The binder covers a mostly helical surface of an HPr domain-containing protein from Propionispora, along with the adjoining loops. The patch mixes small hydrophobic side chains with aromatic and charged ones.

Target sequence: MTRRSVEIISKNSLHPRRAAVFARAAGHFKCEIAVINGDYRVDGKSILGLISLEPQQGARIIIETDGEDEVRAVETLAKILEGQQI

Starting nanobody (VHH): QVQLQESGGGLVQPGGSLRLSCAASGSILGFLIIGWYRQPPGKQREWVATIYSDGSTRYADSVKGRFAISRDNAKNTVYLQMNDLKPEDTAVYYCNAIDVNGFSWGQGTQVTVSS

A model of the two together, with the target as the first chain:
Amino acid sequence: MTRRSVEIISKNSLHPRRAAVFARAAGHFKCEIAVINGDYRVDGKSILGLISLEPQQGARIIIETDGEDEVRAVETLAKILEGQQI
Amino acid sequence: QVQLQESGGGLVQPGGSLRLSCAASGSILGFLIIGWYRQPPGKQREWVATIYSDGSTRYADSVKGRFAISRDNAKNTVYLQMNDLKPEDTAVYYCNAIDVNGFSWGQGTQVTVSS
């Protein structure tokens, strides 16, 4: 199991289009993927789950990956989330 | 917006080989994930192969050992080498690429494996 924390700078992170990018990328990995915002935990491969998180600016989102490709998955998904903040 | 165009499909006998190309209209260096999918007649699109930015690859069980994904960054092209083709490999093949901002699909290329 691997975890990575990403601070949300842009309130546009995980809007529907960006959530779709994240979810499609997550689908390329065999591991289980969860995205956590405070008390809310959602499936990282679910577009609707990701949209429901609604992170505020300054929130720390946790990407949690568990499986044989968990390191590659967490690194890739963190890059997507960090790239969406530019 | 980077556009993708597949080519190299066609009619082939079982046991034959084809090499599909996915040409990008710009640099592929920014893509985090590039993959091939296929849609068999009357079925949903299914994943075939992935190449990651670090060069590692992953394959669906049904094509392992027969298909190979590769990339040529200088030509902005991704390839799918398909060997030992079987009738069940008949499908429209699509490439897909993902960067931080979005994803792109090609229009598809038909592969038909007919005895």

Numbering runs sequentially along each chain and follows no antibody scheme. All structures and outcomes here are computed predictions, plausible but untested by experiment. Each design is made from the best one so far, called the template.

## Design 1

L32Q/I98Y/V100F/N101W is predicted to make a far looser binder than the starting template. In the template, CDR1 residue L32 rests on target T76, K79 and I80. In CDR3, I98 lies against target R24 and A25, V100 meets target I80 and G83, and N101 only grazes the surface. The variant has no reliable placement, so its contacts are unknown. Crowding by the new aromatic rings is one possible cause.

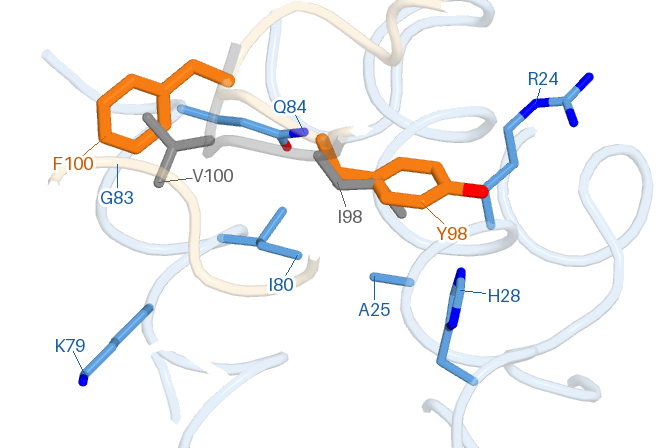
V100F and I98Y laid onto the template's pose near target R24, A25, I80 and G83, with old side chains gray, new ones orange and target residues blue. Only one of the repeated predictions is pictured each time, with dashes for its possible hydrogen bonds; a bond that most other predictions lack is treated as absent in the text.

## Design 2

Consider Y52F/R58N, which is predicted to improve binding and becomes the template. In CDR2, F52 gives up the tyrosine's hydrogen bond to the target H28 backbone but stays against target F29 and R72. N58 keeps the arginine's bond to that backbone and adds one to target D69, which may explain the gain. Framework W47 settles on target H28 and K30, while binder L32 leaves target T76 and K79.

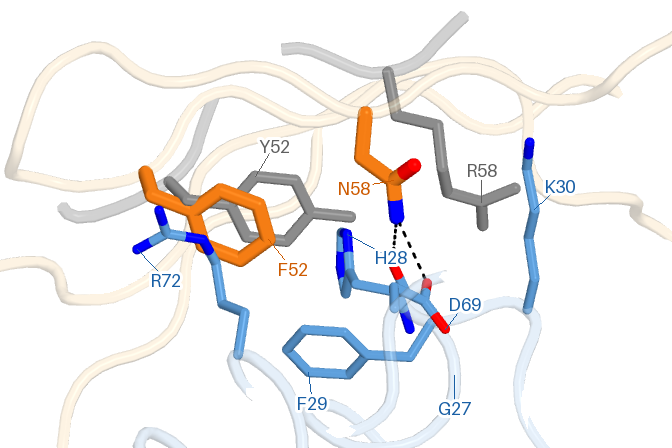
R58N and Y52F beside target H28, F29, D69 and R72.

## Design 3

The computed verdict on Y59F/G102S/F103E is beneficial, and the changes carry forward. In CDR3, F103 lay across target A20, V21 and R24; E103 keeps the contact with R24 and forms a salt bridge to it. This charge pairing is the likeliest contributor, though it is not tested alone. Binder position 102 still just brushes target V21, and position 59 loses its backbone hydrogen bond to target K30.

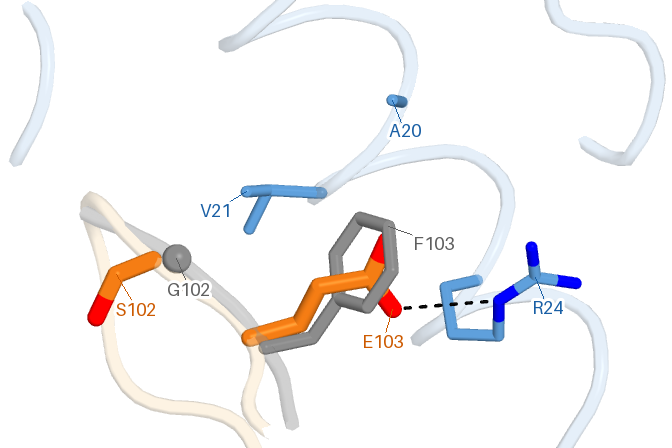
F103E and G102S beside target A20, V21 and R24.

## Design 4

F59V: predicted binding holds steady, and the template stays. Where F59 hardly reaches target K30, V59 hydrogen-bonds to it through the backbone. Such a bond needs no particular side chain, which may be why the ring is dispensable here.

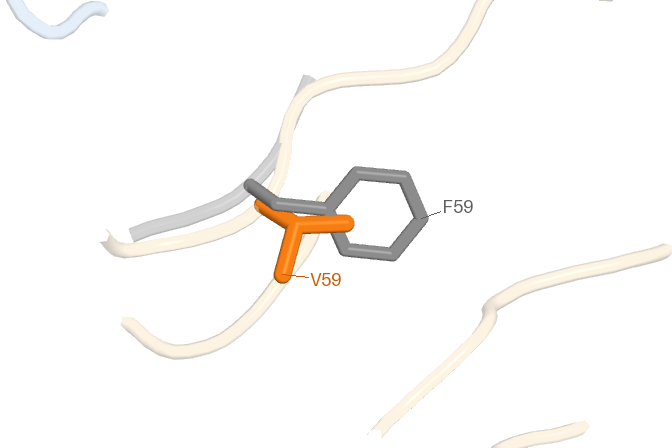
F59V, with no target residue near enough to draw.

## Design 5

F52I/N58R/I98H is expected to make the binder far looser than the template. The changes remove the ring against target F29 and R72, the asparagine bonded to target D69, and the aliphatic contact with target R24 and A25. No dependable pose emerges to show which loss matters most.

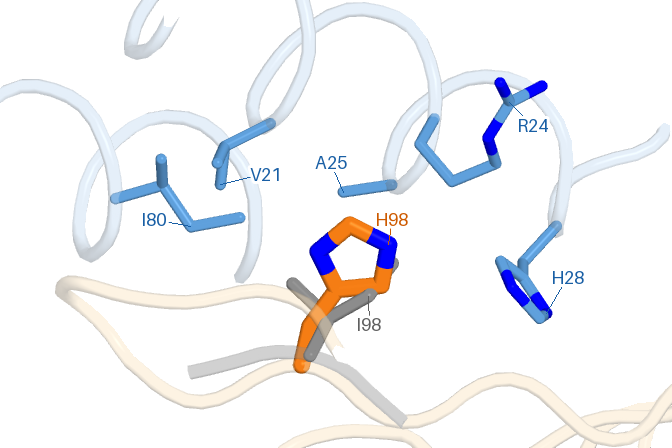
I98H laid onto the template's pose near target R24, A25 and H28.

## Design 6

Consider S56K/F59Y, which tends to leave modelled binding alone and is not kept. In CDR2, the hydrogen bond from S56 to target R72 gives way to K56 lying along that arginine, perhaps an even trade. Either ring at binder position 59 only skims target K30.

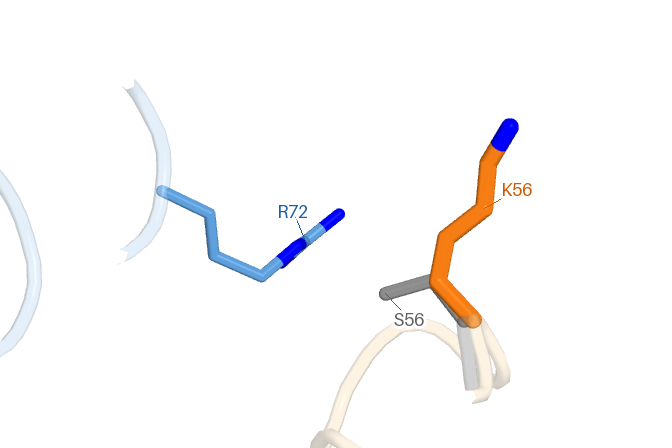
S56K beside target R72.

## Design 7

The I33L variant is computed to be beneficial and becomes the template. In CDR1, I33 touches target A25, H28 and T76, whereas L33 keeps only H28, and binder I98 also loses target A25. The contacts do not explain the gain. Leucine branches farther from the backbone and may simply fit more comfortably.

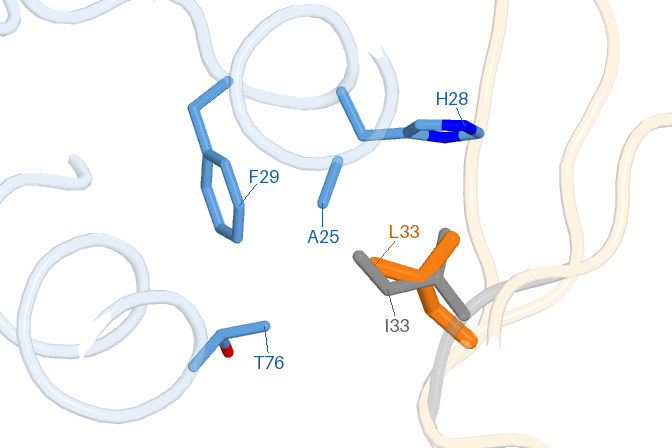
I33L among target A25, H28, F29 and T76.

## Design 8

L33S/T50I/N101Y: predicted binding deteriorates sharply versus the template. Binder L33 and T50 both press on target H28, and T50 also hydrogen-bonds to it; N101 makes only glancing contacts. The variant cannot be placed with confidence. Serine offers less hydrophobic surface and isoleucine has no hydroxyl, so a disrupted fit around the histidine is a reasonable guess.

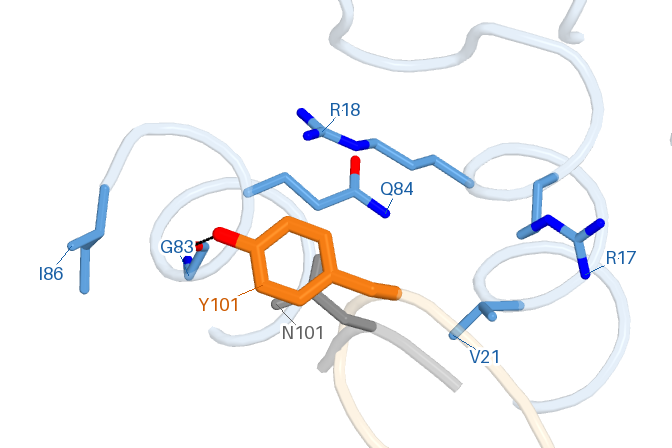
N101Y near target R17, R18, V21, G83 and Q84.

## Design 9

N101F is predicted to make the binder neither tighter nor looser, so the template stands. In CDR3, N101 hovers near target R17, R18, V21, G83 and Q84, while F101 rests on Q84. Its neighbour V100 moves from target I80 to Q84, so the gain and loss may cancel.

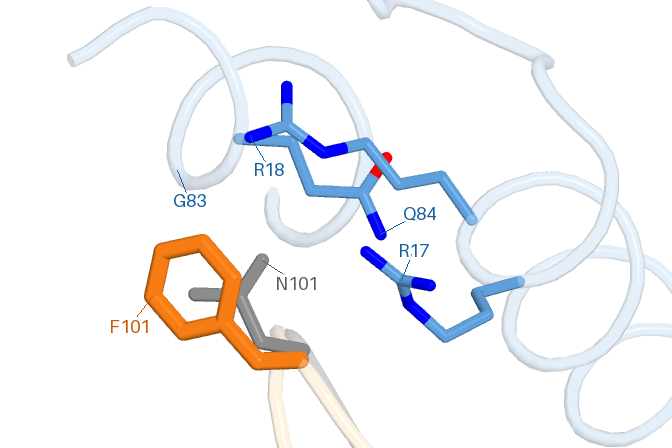
N101F near target R17, R18, G83 and Q84.

## Design 10

Consider F59Y/N101F, which leaves predicted binding about where it is and is set aside. Binder F101 and V100 again meet target Q84 at the expense of I80. Restoring the hydroxyl at binder position 59 leaves its contact with target K30 marginal.

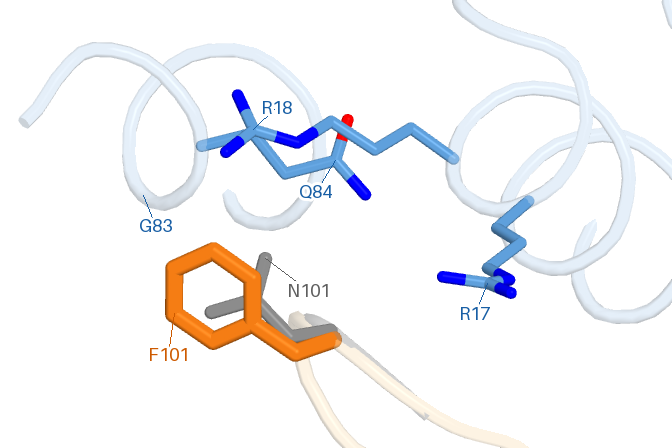
N101F in this design, near target R17, R18, G83 and Q84.

## Design 11

For S53D/S56G/I98V/N101F the computed verdict is beneficial, making it the template. In CDR2, S53 has no lasting contact, while D53 just reaches target K79, possibly adding weak charge attraction. G56 gives up the hydrogen bond to target R72. The smaller V98 stays against target R24, and binder L33 now reaches target A25. F101 sits on target Q84, but that change was neutral alone, so the gain probably involves the others.

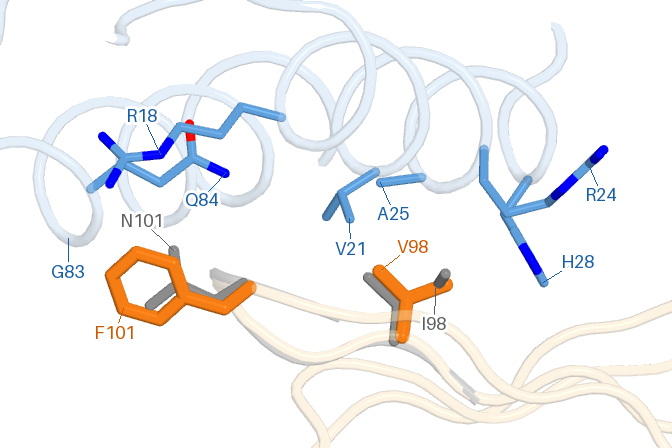
N101F and I98V near target V21, R24, A25 and Q84.

## Design 12

L32F/G56R/N58G: modelled binding falls far below that of the template. F32 leans on target I80 just as leucine does. However, R56 brings a positive charge close to target R72, and G58 forfeits the hydrogen bonds to target D69 and the H28 backbone. Lysine at binder position 56 was tolerated, so charge alone is a doubtful explanation, and losing N58 may matter more.

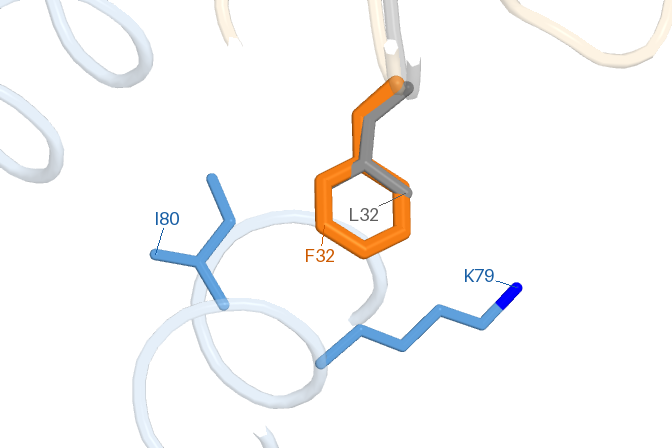
L32F beside target K79 and I80.

## Design 13

F52Y is expected to leave the binder neither tighter nor looser, and F52 stays. Both rings lie against target F29 and R72. Tyrosine regains its hydrogen bond to the target H28 backbone as binder N58 loses its own, suggesting that the two substitute for each other.

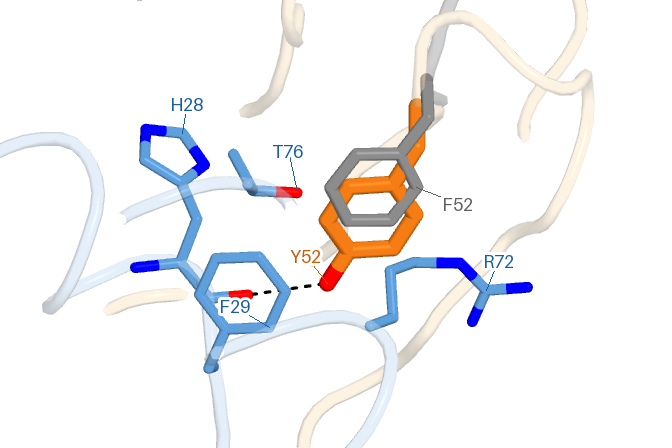
F52Y beside target H28, F29 and R72.

## Design 14

Consider G35N/F59L/N96S/F101N, which greatly worsens predicted binding. In CDR3, N96 touches target R24 and H28 and hydrogen-bonds to the histidine, whereas S96 makes no stable contact. In CDR1, N35 puts a side chain against target H28 where glycine left room. L59 loses the backbone bond that F59 makes to target K30 in this template. New hydrogen bonds from N101 to target R17 and R18, and from framework Y37 and W47 to target H28, do not compensate. An altered fit around the histidine is a plausible cause.

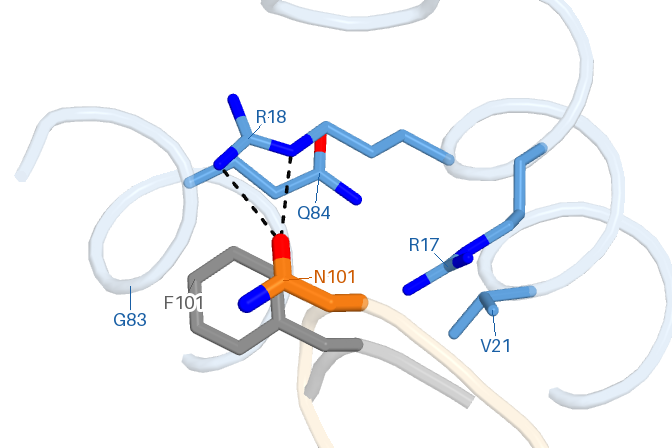
F101N near target R17, R18 and Q84.

## Design 15

T50V/F52Y/N58L/S102V is computed to be detrimental, and the template stays. V50 still touches target H28 but cannot hydrogen-bond through its side chain. L58 replaces the bonds to target D69 and the H28 backbone with nonpolar contact against charged K30 and D69. Binder Y52 bonds to that backbone, as in the neutral design 13, and V102 scarcely meets target V21. The lost polar groups at binder positions 50 and 58 are therefore the main suspects.

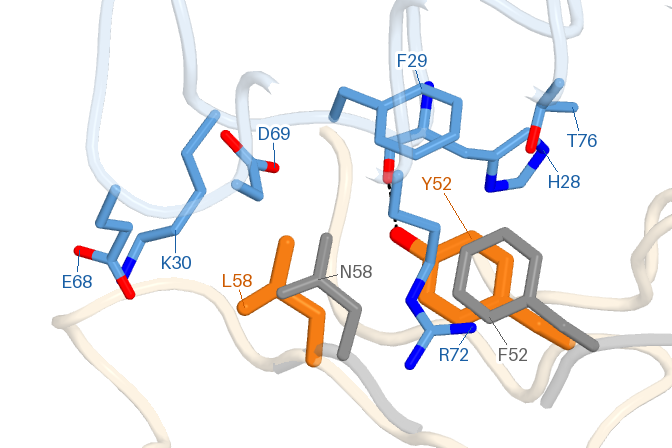
N58L and F52Y among target H28, F29, K30, D69 and R72.

## Design 16

V100T: predicted binding holds steady, and the change is not kept. Threonine resembles valine in shape and preserves both the contact with target G83 and Q84 and the backbone hydrogen bond to Q84. This CDR3 position seems indifferent to the added hydroxyl.

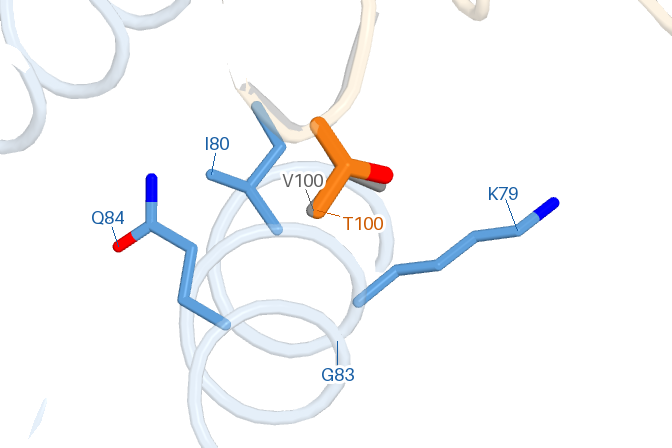
V100T near target I80, G83 and Q84.

## The resulting binder

The best design is design 11, predicted to bind far better than the start. It carries I33L/Y52F/S53D/S56G/R58N/Y59F/I98V/N101F/G102S/F103E, and its interface is modelled with confidence.

Final sequence: QVQLQESGGGLVQPGGSLRLSCAASGSILGFLLIGWYRQPPGKQREWVATIFDDGGTNFADSVKGRFAISRDNAKNTVYLQMNDLKPEDTAVYYCNAVDVFSESWGQGTQVTVSS

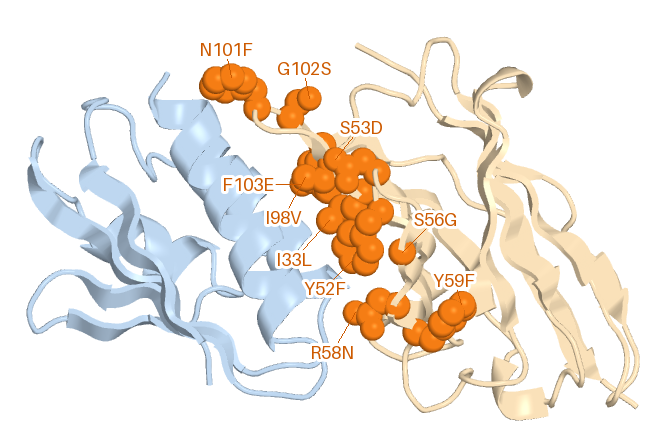
The whole final complex, with the target pale blue, the binder pale orange and side chains that differ from the start as orange spheres.

## What the target wants

The predictions favor a binder that surrounds target H28 with both packing and hydrogen bonds. Binder L33, Y37 and W47 provide the packing, T50 and N96 bond to the histidine, and N58 links its backbone to target D69. Leucine over isoleucine at position 33 is the only gain isolated by a single change; the other preferences are inferred from contacts and combined changes.

Around this centre, the favored design pairs each of two target arginines with an acid and a nonpolar surface. Target R24 takes binder E103 and an aliphatic residue at 98, while target R72 takes binder D54 and either phenylalanine or tyrosine at 52. Binder positions 56, 59 and 101 tolerate some variety, and 100 accepts valine or threonine.

The predictions argue against stripping the hydrogen-bonding side chains from binder positions 50 and 58, shortening 33 or 96, filling the space at G35, or putting a ring at 98. Each appears only in designs that fare worse, though always alongside other changes.